# Fitting a two-helix minibinder to a DUF4406 domain-containing protein

The helical site on this DUF4406 domain-containing protein mixes tryptophans and aliphatic side chains with charged groups, arginines among them. A binder must cover the greasy parts without burying a charge that has no partner. All structures and binding effects here are computed estimates that still need experimental confirmation.

Target sequence: MTIKTIPLPRVSLYLAGPITGNPDYKEQFEAAAKMMRWSGYDAFNPAKTLPKYTPQTQARHNRKPYILPEPTWHDWMRAALAALGRVDGVALLDGWADSTGARWEERIAREVLALPVLPVTGWIELGGLLP

Starting binder: SEEKEEEEEELERRLDRVAERWSVYMRGVREFQRSVAAAAAAASSSSSSSAAAAAEAEEEEEAHEREYGRLMRQKDSILDELVEVLSRLSRL

This is the structural model for those sequences.
Amino acid sequence: MTIKTIPLPRVSLYLAGPITGNPDYKEQFEAAAKMMRWSGYDAFNPAKTLPKYTPQTQARHNRKPYILPEPTWHDWMRAALAALGRVDGVALLDGWADSTGARWEERIAREVLALPVLPVTGWIELGGLLP
Amino acid sequence: SEEKEEEEEELERRLDRVAERWSVYMRGVREFQRSVAAAAAAASSSSSSSAAAAAEAEEEEEAHEREYGRLMRQKDSILDELVEVLSRLSRL
Repeated sequence: MTIKTIPLPRVSLYLAGPITGNPDYKEQFEAAAKMMRWSGYDAFNPAKTLPKYTPQTQARHNRKPYILPEPTWHDWMRAALAALGRVDGVALLDGWADSTGARWEERIAREVLALPVLPVTGWIELGGLLP
Repeated sequence: SEEKEEEEEELERRLDRVAERWSVYMRGVREFQRSVAAAAAAASSSSSSSAAAAAEAEEEEEAHEREYGRLMRQKDSILDELVEVLSRLSRL
């Protein structure tokens, strides 16, 4: 049967860690994404991907002539929460506990969205599986 | 302060209600997915032999499109409340 030759989708993980006040965040998130992908997961890197989904970026992409205000905290948070609603789990980067945004993402994923939340090292031990 | 504690308690109750609404939404998504899968299975196992059968299939597809829209509006409403609650909690 042709359907059985289609590979199963990989478990997808949202990366949660410090961005604000972390000058090395791009490198940290990309390193974590590579580790997750090497371990058998798909990795959603919000430091790289979320800017593409703001209203400002969407208006530019659609060639709208209108001037849009800079994205607000609400715009960024809404994009992050929408992404959390599409992933299978959350991988916590070092320093997440000192980050207001990452603490909210951890709590909301665990308490509201009922997603598994583990440090990067916990996911590496699982090797592509869910806990 | 007592005022901050009362506001925090109310916001936490709102967050609990958001979690309940999300659970209901996810149940709706699973039911929708099963309905779409069942329709796809039925279509692949039958031959189209009449205009009535084609019209019924089109009507079912339109019903699925309406339900998808309803679910997306439900999701958006939940996310709007969640963002509002988090915004206020983060400022306490």

Edits always name binder residues, and each candidate is built on and compared with the parent, the best design so far.

1. Does Leu15Ala + Leu79Lys leave binding unchanged? No, predicted binding falls sharply, and the parent stays. Leu15, on the binder's first helix, rests against target Ile108 and Val112, while Leu79, on the second, meets target Ala82. The candidate has no reliable placement on the target. Shrinking one hydrophobic contact and charging another could each be costly.

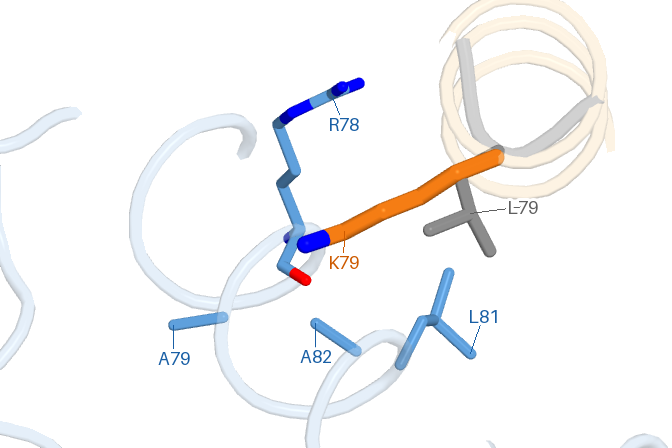
Leu79Lys is overlaid on the parent's pose near target Arg78, Leu81 and Ala82, with the old side chain gray, the new one orange and target residues blue. In every panel, a dashed line is a polar contact in that particular model; the description keeps to bonds found in a majority of the models.

2. Briefly, what of Val83Gln + Ser90Phe? It severely impairs predicted binding and is dropped. In the parent's second helix, Val83 lies against target His74 and Arg78, and Ser90 against target Trp104. Both replacements are larger, so crowding is plausible, but no dependable pose emerges to show it.

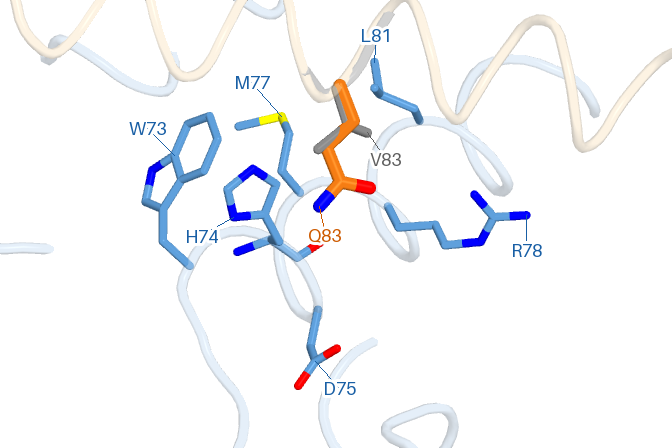
Val83Gln is overlaid near target His74, Met77, Arg78 and Leu81.

3. Does Leu15Gln + Leu82Val leave binding intact? No, modelled binding is far weaker, and the parent stands. The two leucines converge on target Ile108 from different helices, with Leu82 also reaching target Leu81. The new arrangement is uncertain, but a polar amide and a shorter branch probably cover this greasy patch poorly.

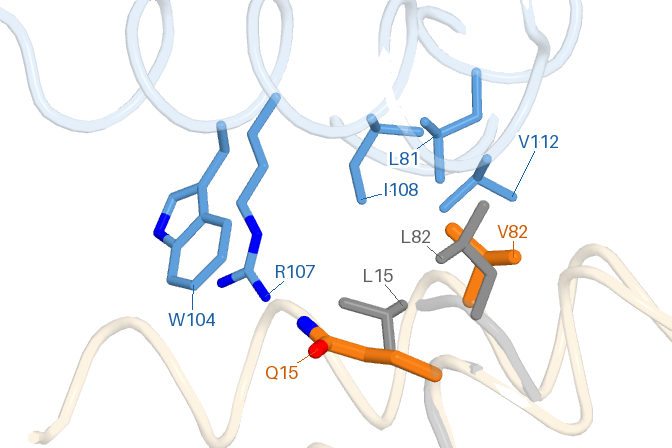
Leu15Gln and Leu82Val are overlaid near target Leu81, Ile108 and Val112.

4. Would Leu79Arg + Asp80Gln make the binder better? Probably not; it is predicted to be much worse, with no settled pose, and is discarded. The parent's Asp80 forms a salt bridge with target Arg78. Neutralizing it while replacing the adjacent hydrophobic leucine with a cation may turn attraction into repulsion.

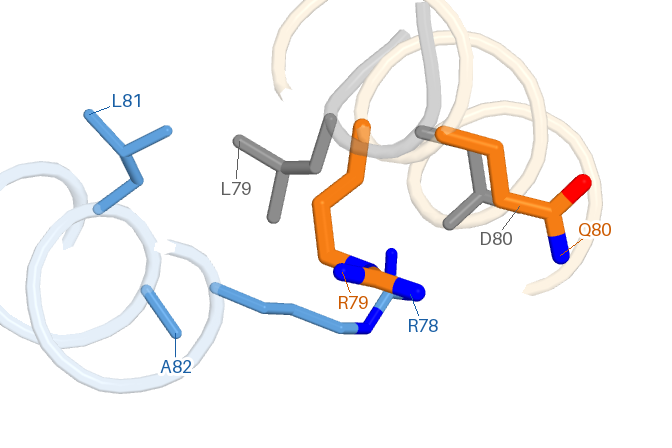
Leu79Arg and Asp80Gln are overlaid beside target Arg78, Leu81 and Ala82.

5. What is Asp80Val + Val83Asn likely to do to binding? Diminish it greatly, the prediction says, so the parent remains. Valine cannot replace the aspartate's salt bridge to target Arg78, and asparagine puts a polar group where Val83 meets target His74 and Arg78. Either could explain why the candidate finds no convincing position.

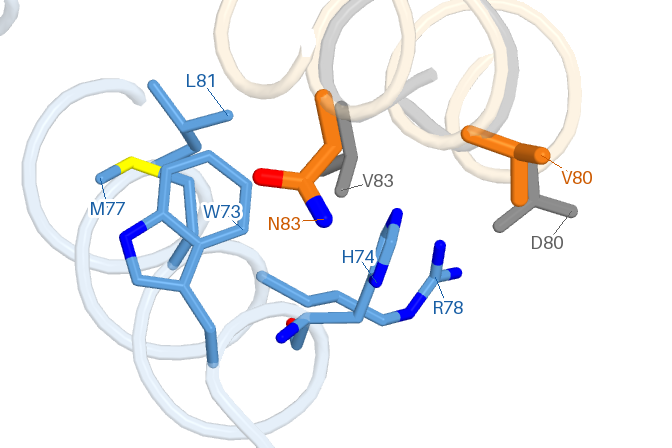
Asp80Val and Val83Asn are overlaid near target His74, Arg78 and Leu81.

6. Does Asp76Gln + Asp80Glu + Val83Leu leave binding unchanged? No, computed binding drops steeply, the pose becomes uncertain, and the edits are abandoned. All three original residues contact target Arg78, both aspartates through salt bridges. The candidate removes one charge, lengthens the other side chain and enlarges the valine, and these effects cannot be separated here.

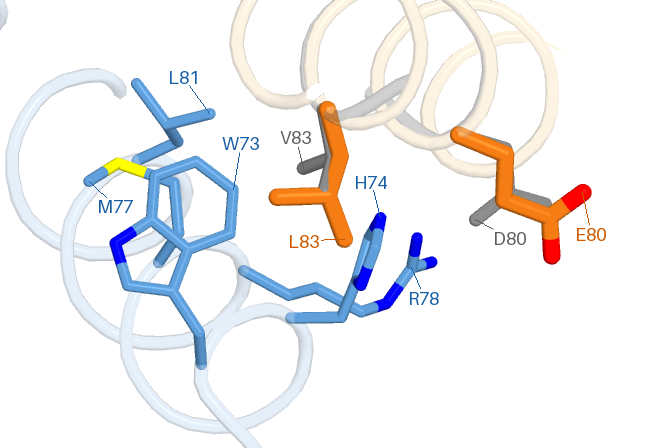
Asp80Glu and Val83Leu are overlaid near target His74, Met77 and Arg78.

7. Briefly, how does Ala41Val affect binding? It has essentially no predicted effect, and the parent is retained. Position 41 lies on the first helix away from the interface, and neither alanine nor valine makes a lasting target contact.

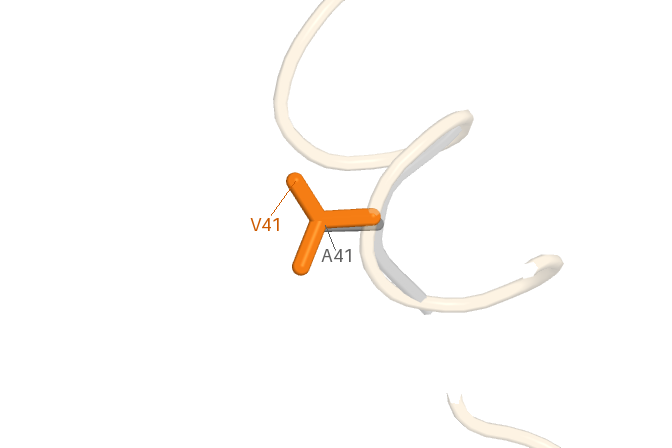
Ala41Val is shown with the old binder laid onto the new pose and no target residue close enough to draw.

8. Does Asp76Gln leave binding intact? No, it badly impairs predicted binding and is rejected, with no trustworthy pose. Glutamine can form hydrogen bonds but lacks the charge that pairs Asp76 with target Arg78. This single edit suggests that the salt bridge matters greatly, and it may be enough to explain candidate 6.

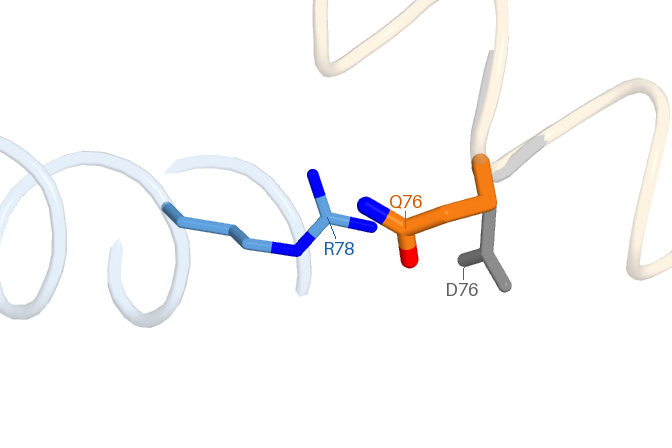
Asp76Gln is overlaid beside target Arg78.

9. Would Trp22Ile + Ser87Leu + Leu89Tyr make the binder better? Probably not; the modelled result is far worse and is set aside. The parent's Trp22 covers target Gly85 and Leu113, Ser87 hydrogen-bonds to target His74, and Leu89 touches target Trp104. Losing the broad ring or the hydroxyl could hurt, but the candidate has no clear placement and no edit can be singled out.

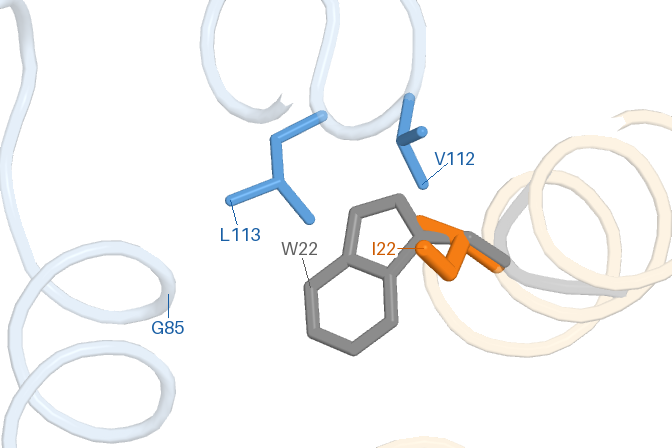
Trp22Ile is overlaid near target Gly85, Val112 and Leu113.

10. What is Leu15Ile + Ser44Ala likely to do to binding? Enhance it, by prediction, and this candidate becomes the parent. Where leucine sits against target Ile108 and Val112, isoleucine only grazes target Arg107 and Val112, and neither residue at 44 holds a target contact. The contacts do not explain the gain. Alanine may stabilize the first helix, but neither edit is tested alone.

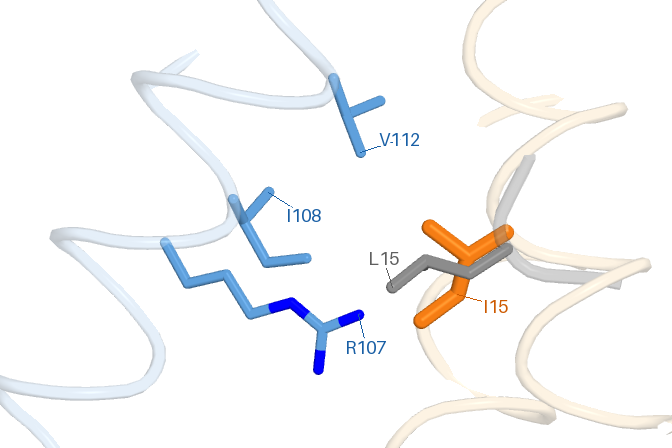
Leu15Ile is shown with target Arg107, Ile108 and Val112.

11. Does Ile15Met + Asp80Leu + Leu89Phe leave binding unchanged? No, expected binding declines heavily, and the parent holds. The edits alter the light contact at 15, remove the Asp80 salt bridge to target Arg78 and put a ring in place of the leucine beside target Trp104. The lost charge is a reasonable suspect, though no firm pose supports that reading.

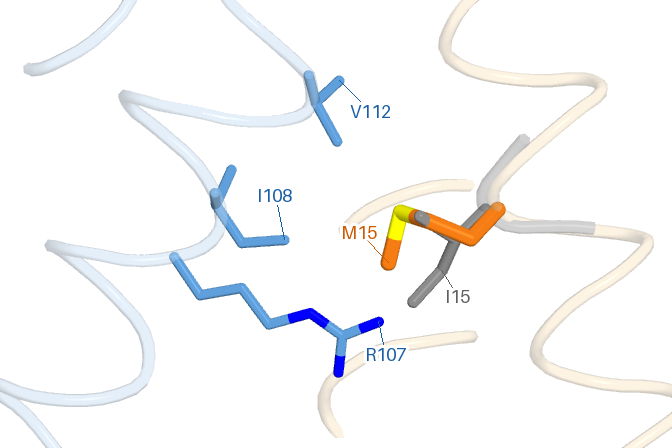
Ile15Met is overlaid near target Arg107, Ile108 and Val112.

12. Briefly, what of Trp22Ser + Leu86Phe + Ser87Arg? It greatly impairs computed binding, leaves the pose unresolved and goes no further. In this parent, Leu86 nestles among target Met77, Trp104 and Ile108, and Ser87 touches target Trp73. Enlarging both may crowd the interface, while serine at 22 gives up the ring that covers target Gly85 and Leu113.

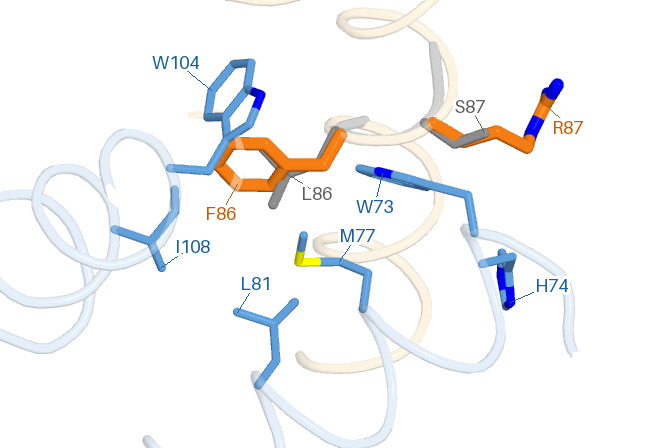
Leu86Phe and Ser87Arg are overlaid near target Trp73, Met77, Trp104 and Ile108.

13. Does Ala19Lys leave binding intact? No, it weakens predicted binding and is not kept. On the first helix, Ala19 touches target Val112. Lysine keeps that contact and reaches target Glu111, but forms no salt bridge, and binder Ser87 loses touch with target Trp73. The longer side chain may nudge the binder out of position.

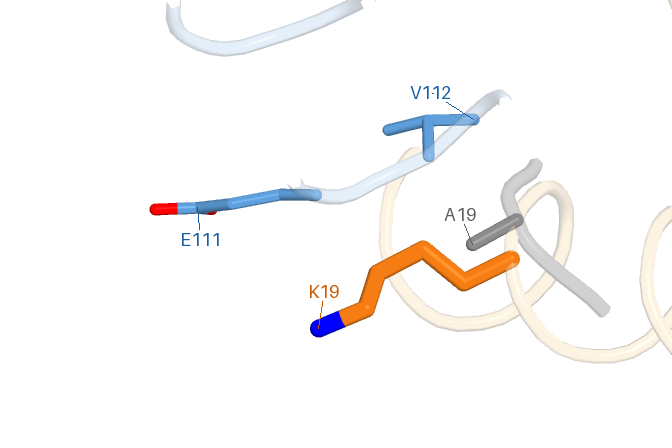
Ala19Lys is shown with target Glu111 and Val112.

14. Would Leu79Met + Leu86Phe make the binder better? Probably not; it looks much worse in the prediction, and the parent continues. Leu79 now leans on target Leu81, and Leu86 fits among target Met77, Trp104 and Ile108. Both edits stay hydrophobic, yet no reliable pose results, which points to shape. Phe86 appears in two poor candidates, though never alone.

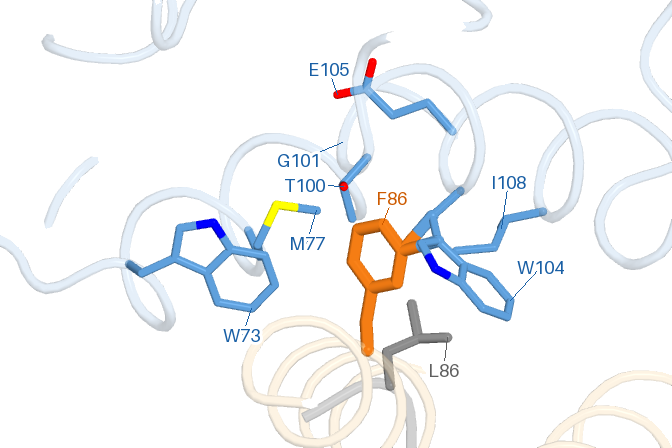
Leu86Phe is shown with target Trp73, Met77, Trp104 and Ile108.

15. What is Ile15Tyr + Asp76Tyr likely to do to binding? Reduce it drastically in the model, so neither edit survives. One tyrosine replaces a light contact with target Arg107 and Val112, and the other removes a salt bridge to target Arg78. The pose is doubtful, and given candidate 8, the missing charge could suffice whatever happens at 15.

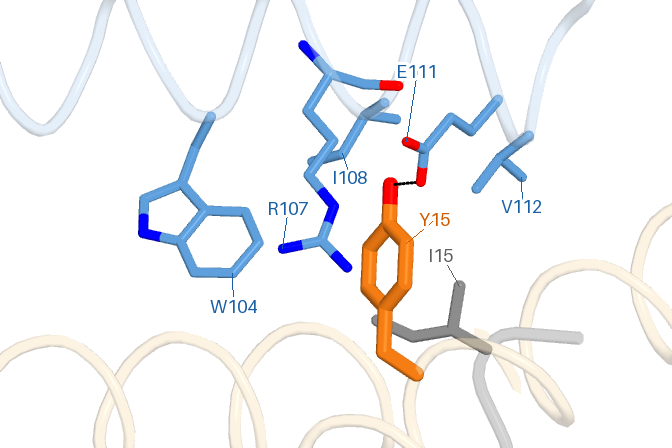
Ile15Tyr is shown with target Trp104, Arg107, Ile108 and Val112.

16. Does Val83Ala leave binding unchanged? No, predicted binding rises greatly, making this the new parent. Alanine keeps valine's contacts with target His74 and Arg78 but gives up target Leu81. Elsewhere, binder Lys75 gains contact with target Gly85, including a hydrogen bond to its backbone, and binder Ser87 meets target His74. A smaller side chain probably lets the second helix seat better, consistent with the poor candidates carrying Gln, Asn or Leu here.

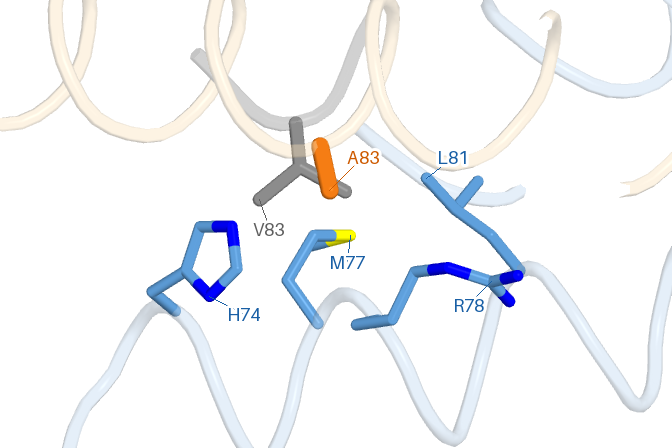
Val83Ala is shown with target His74, Met77, Arg78 and Leu81.

17. Briefly, what of Met72Glu + Leu89Tyr + Ser90Glu? It improves predicted binding, and all three edits carry forward. Tyr89 keeps the leucine's contact with target Trp104, Glu90 keeps the serine's current contact with target Trp73, and position 72 has no persistent partner before or after. Binder Ile15 gains target Trp104, while binder Lys75 loses its hold on target Gly85. Aromatic packing or added negative charge may help, but the credit cannot be divided. Tyr89 is evidently tolerated here, which shifts suspicion in candidate 9 toward the other two edits.

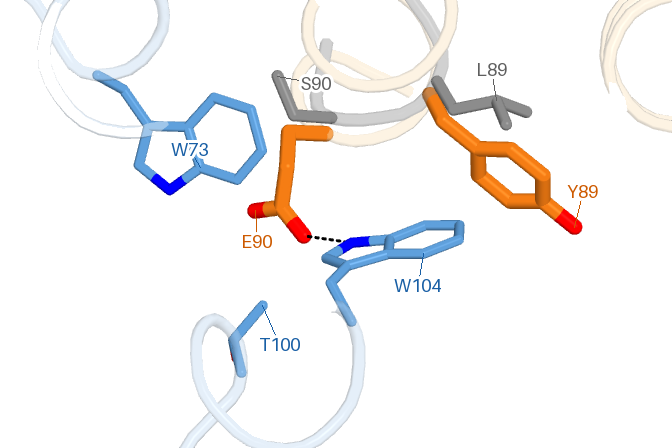
Leu89Tyr and Ser90Glu are shown with target Trp73, Thr100 and Trp104.

The best design overall is candidate 17, carrying Leu15Ile + Ser44Ala + Met72Glu + Val83Ala + Leu89Tyr + Ser90Glu. It is predicted to bind far better than the start, with a confidently modelled interface.

Final binder: SEEKEEEEEELERRIDRVAERWSVYMRGVREFQRSVAAAAAAAASSSSSSAAAAAEAEEEEEAHEREYGRLERQKDSILDELAEVLSRYERL

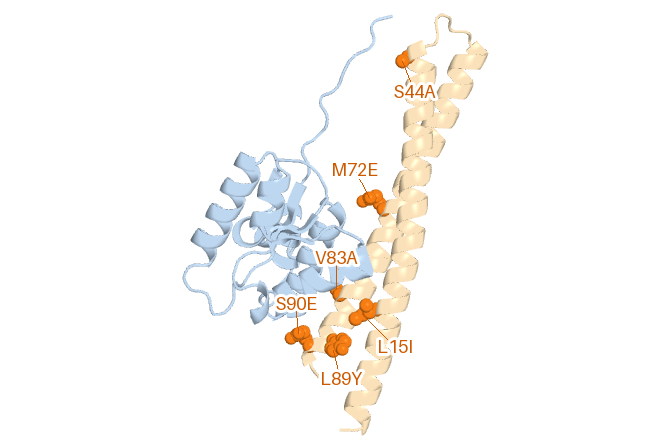
The final complex shows the target in pale blue and the binder in pale orange, with side chains that differ from the start as orange spheres.

The predictions favor a binder that meets target Arg78 with aspartates at 76 and 80 and keeps a small alanine at 83. Single edits support the choices at 76 and 83, whereas the case for Asp80 rests on contacts and combined edits. Binder Glu12 pairs with target Arg107 but goes untested, as does binder Lys75, which ends up near the like charge of target Arg86.

Around these charges, the predictions favor closely fitted hydrophobic side chains. Binder leucines at 79, 82 and 86 together cover target Trp73, Met77, Leu81, Trp104 and Ile108. Binder Ile15 and Tyr89 meet target Trp104, binder Ala19 and Trp22 cover the patch of target Gly85, Val112 and Leu113, and binder Ser87 and Glu90 lie against target Trp73. On the binder, the modelled results argue against neutralizing Asp76, enlarging position 83 or putting lysine at 19. More tentatively, they discourage losing the charge at 80, shrinking Trp22, placing a cation at 79 or forcing a ring into 86.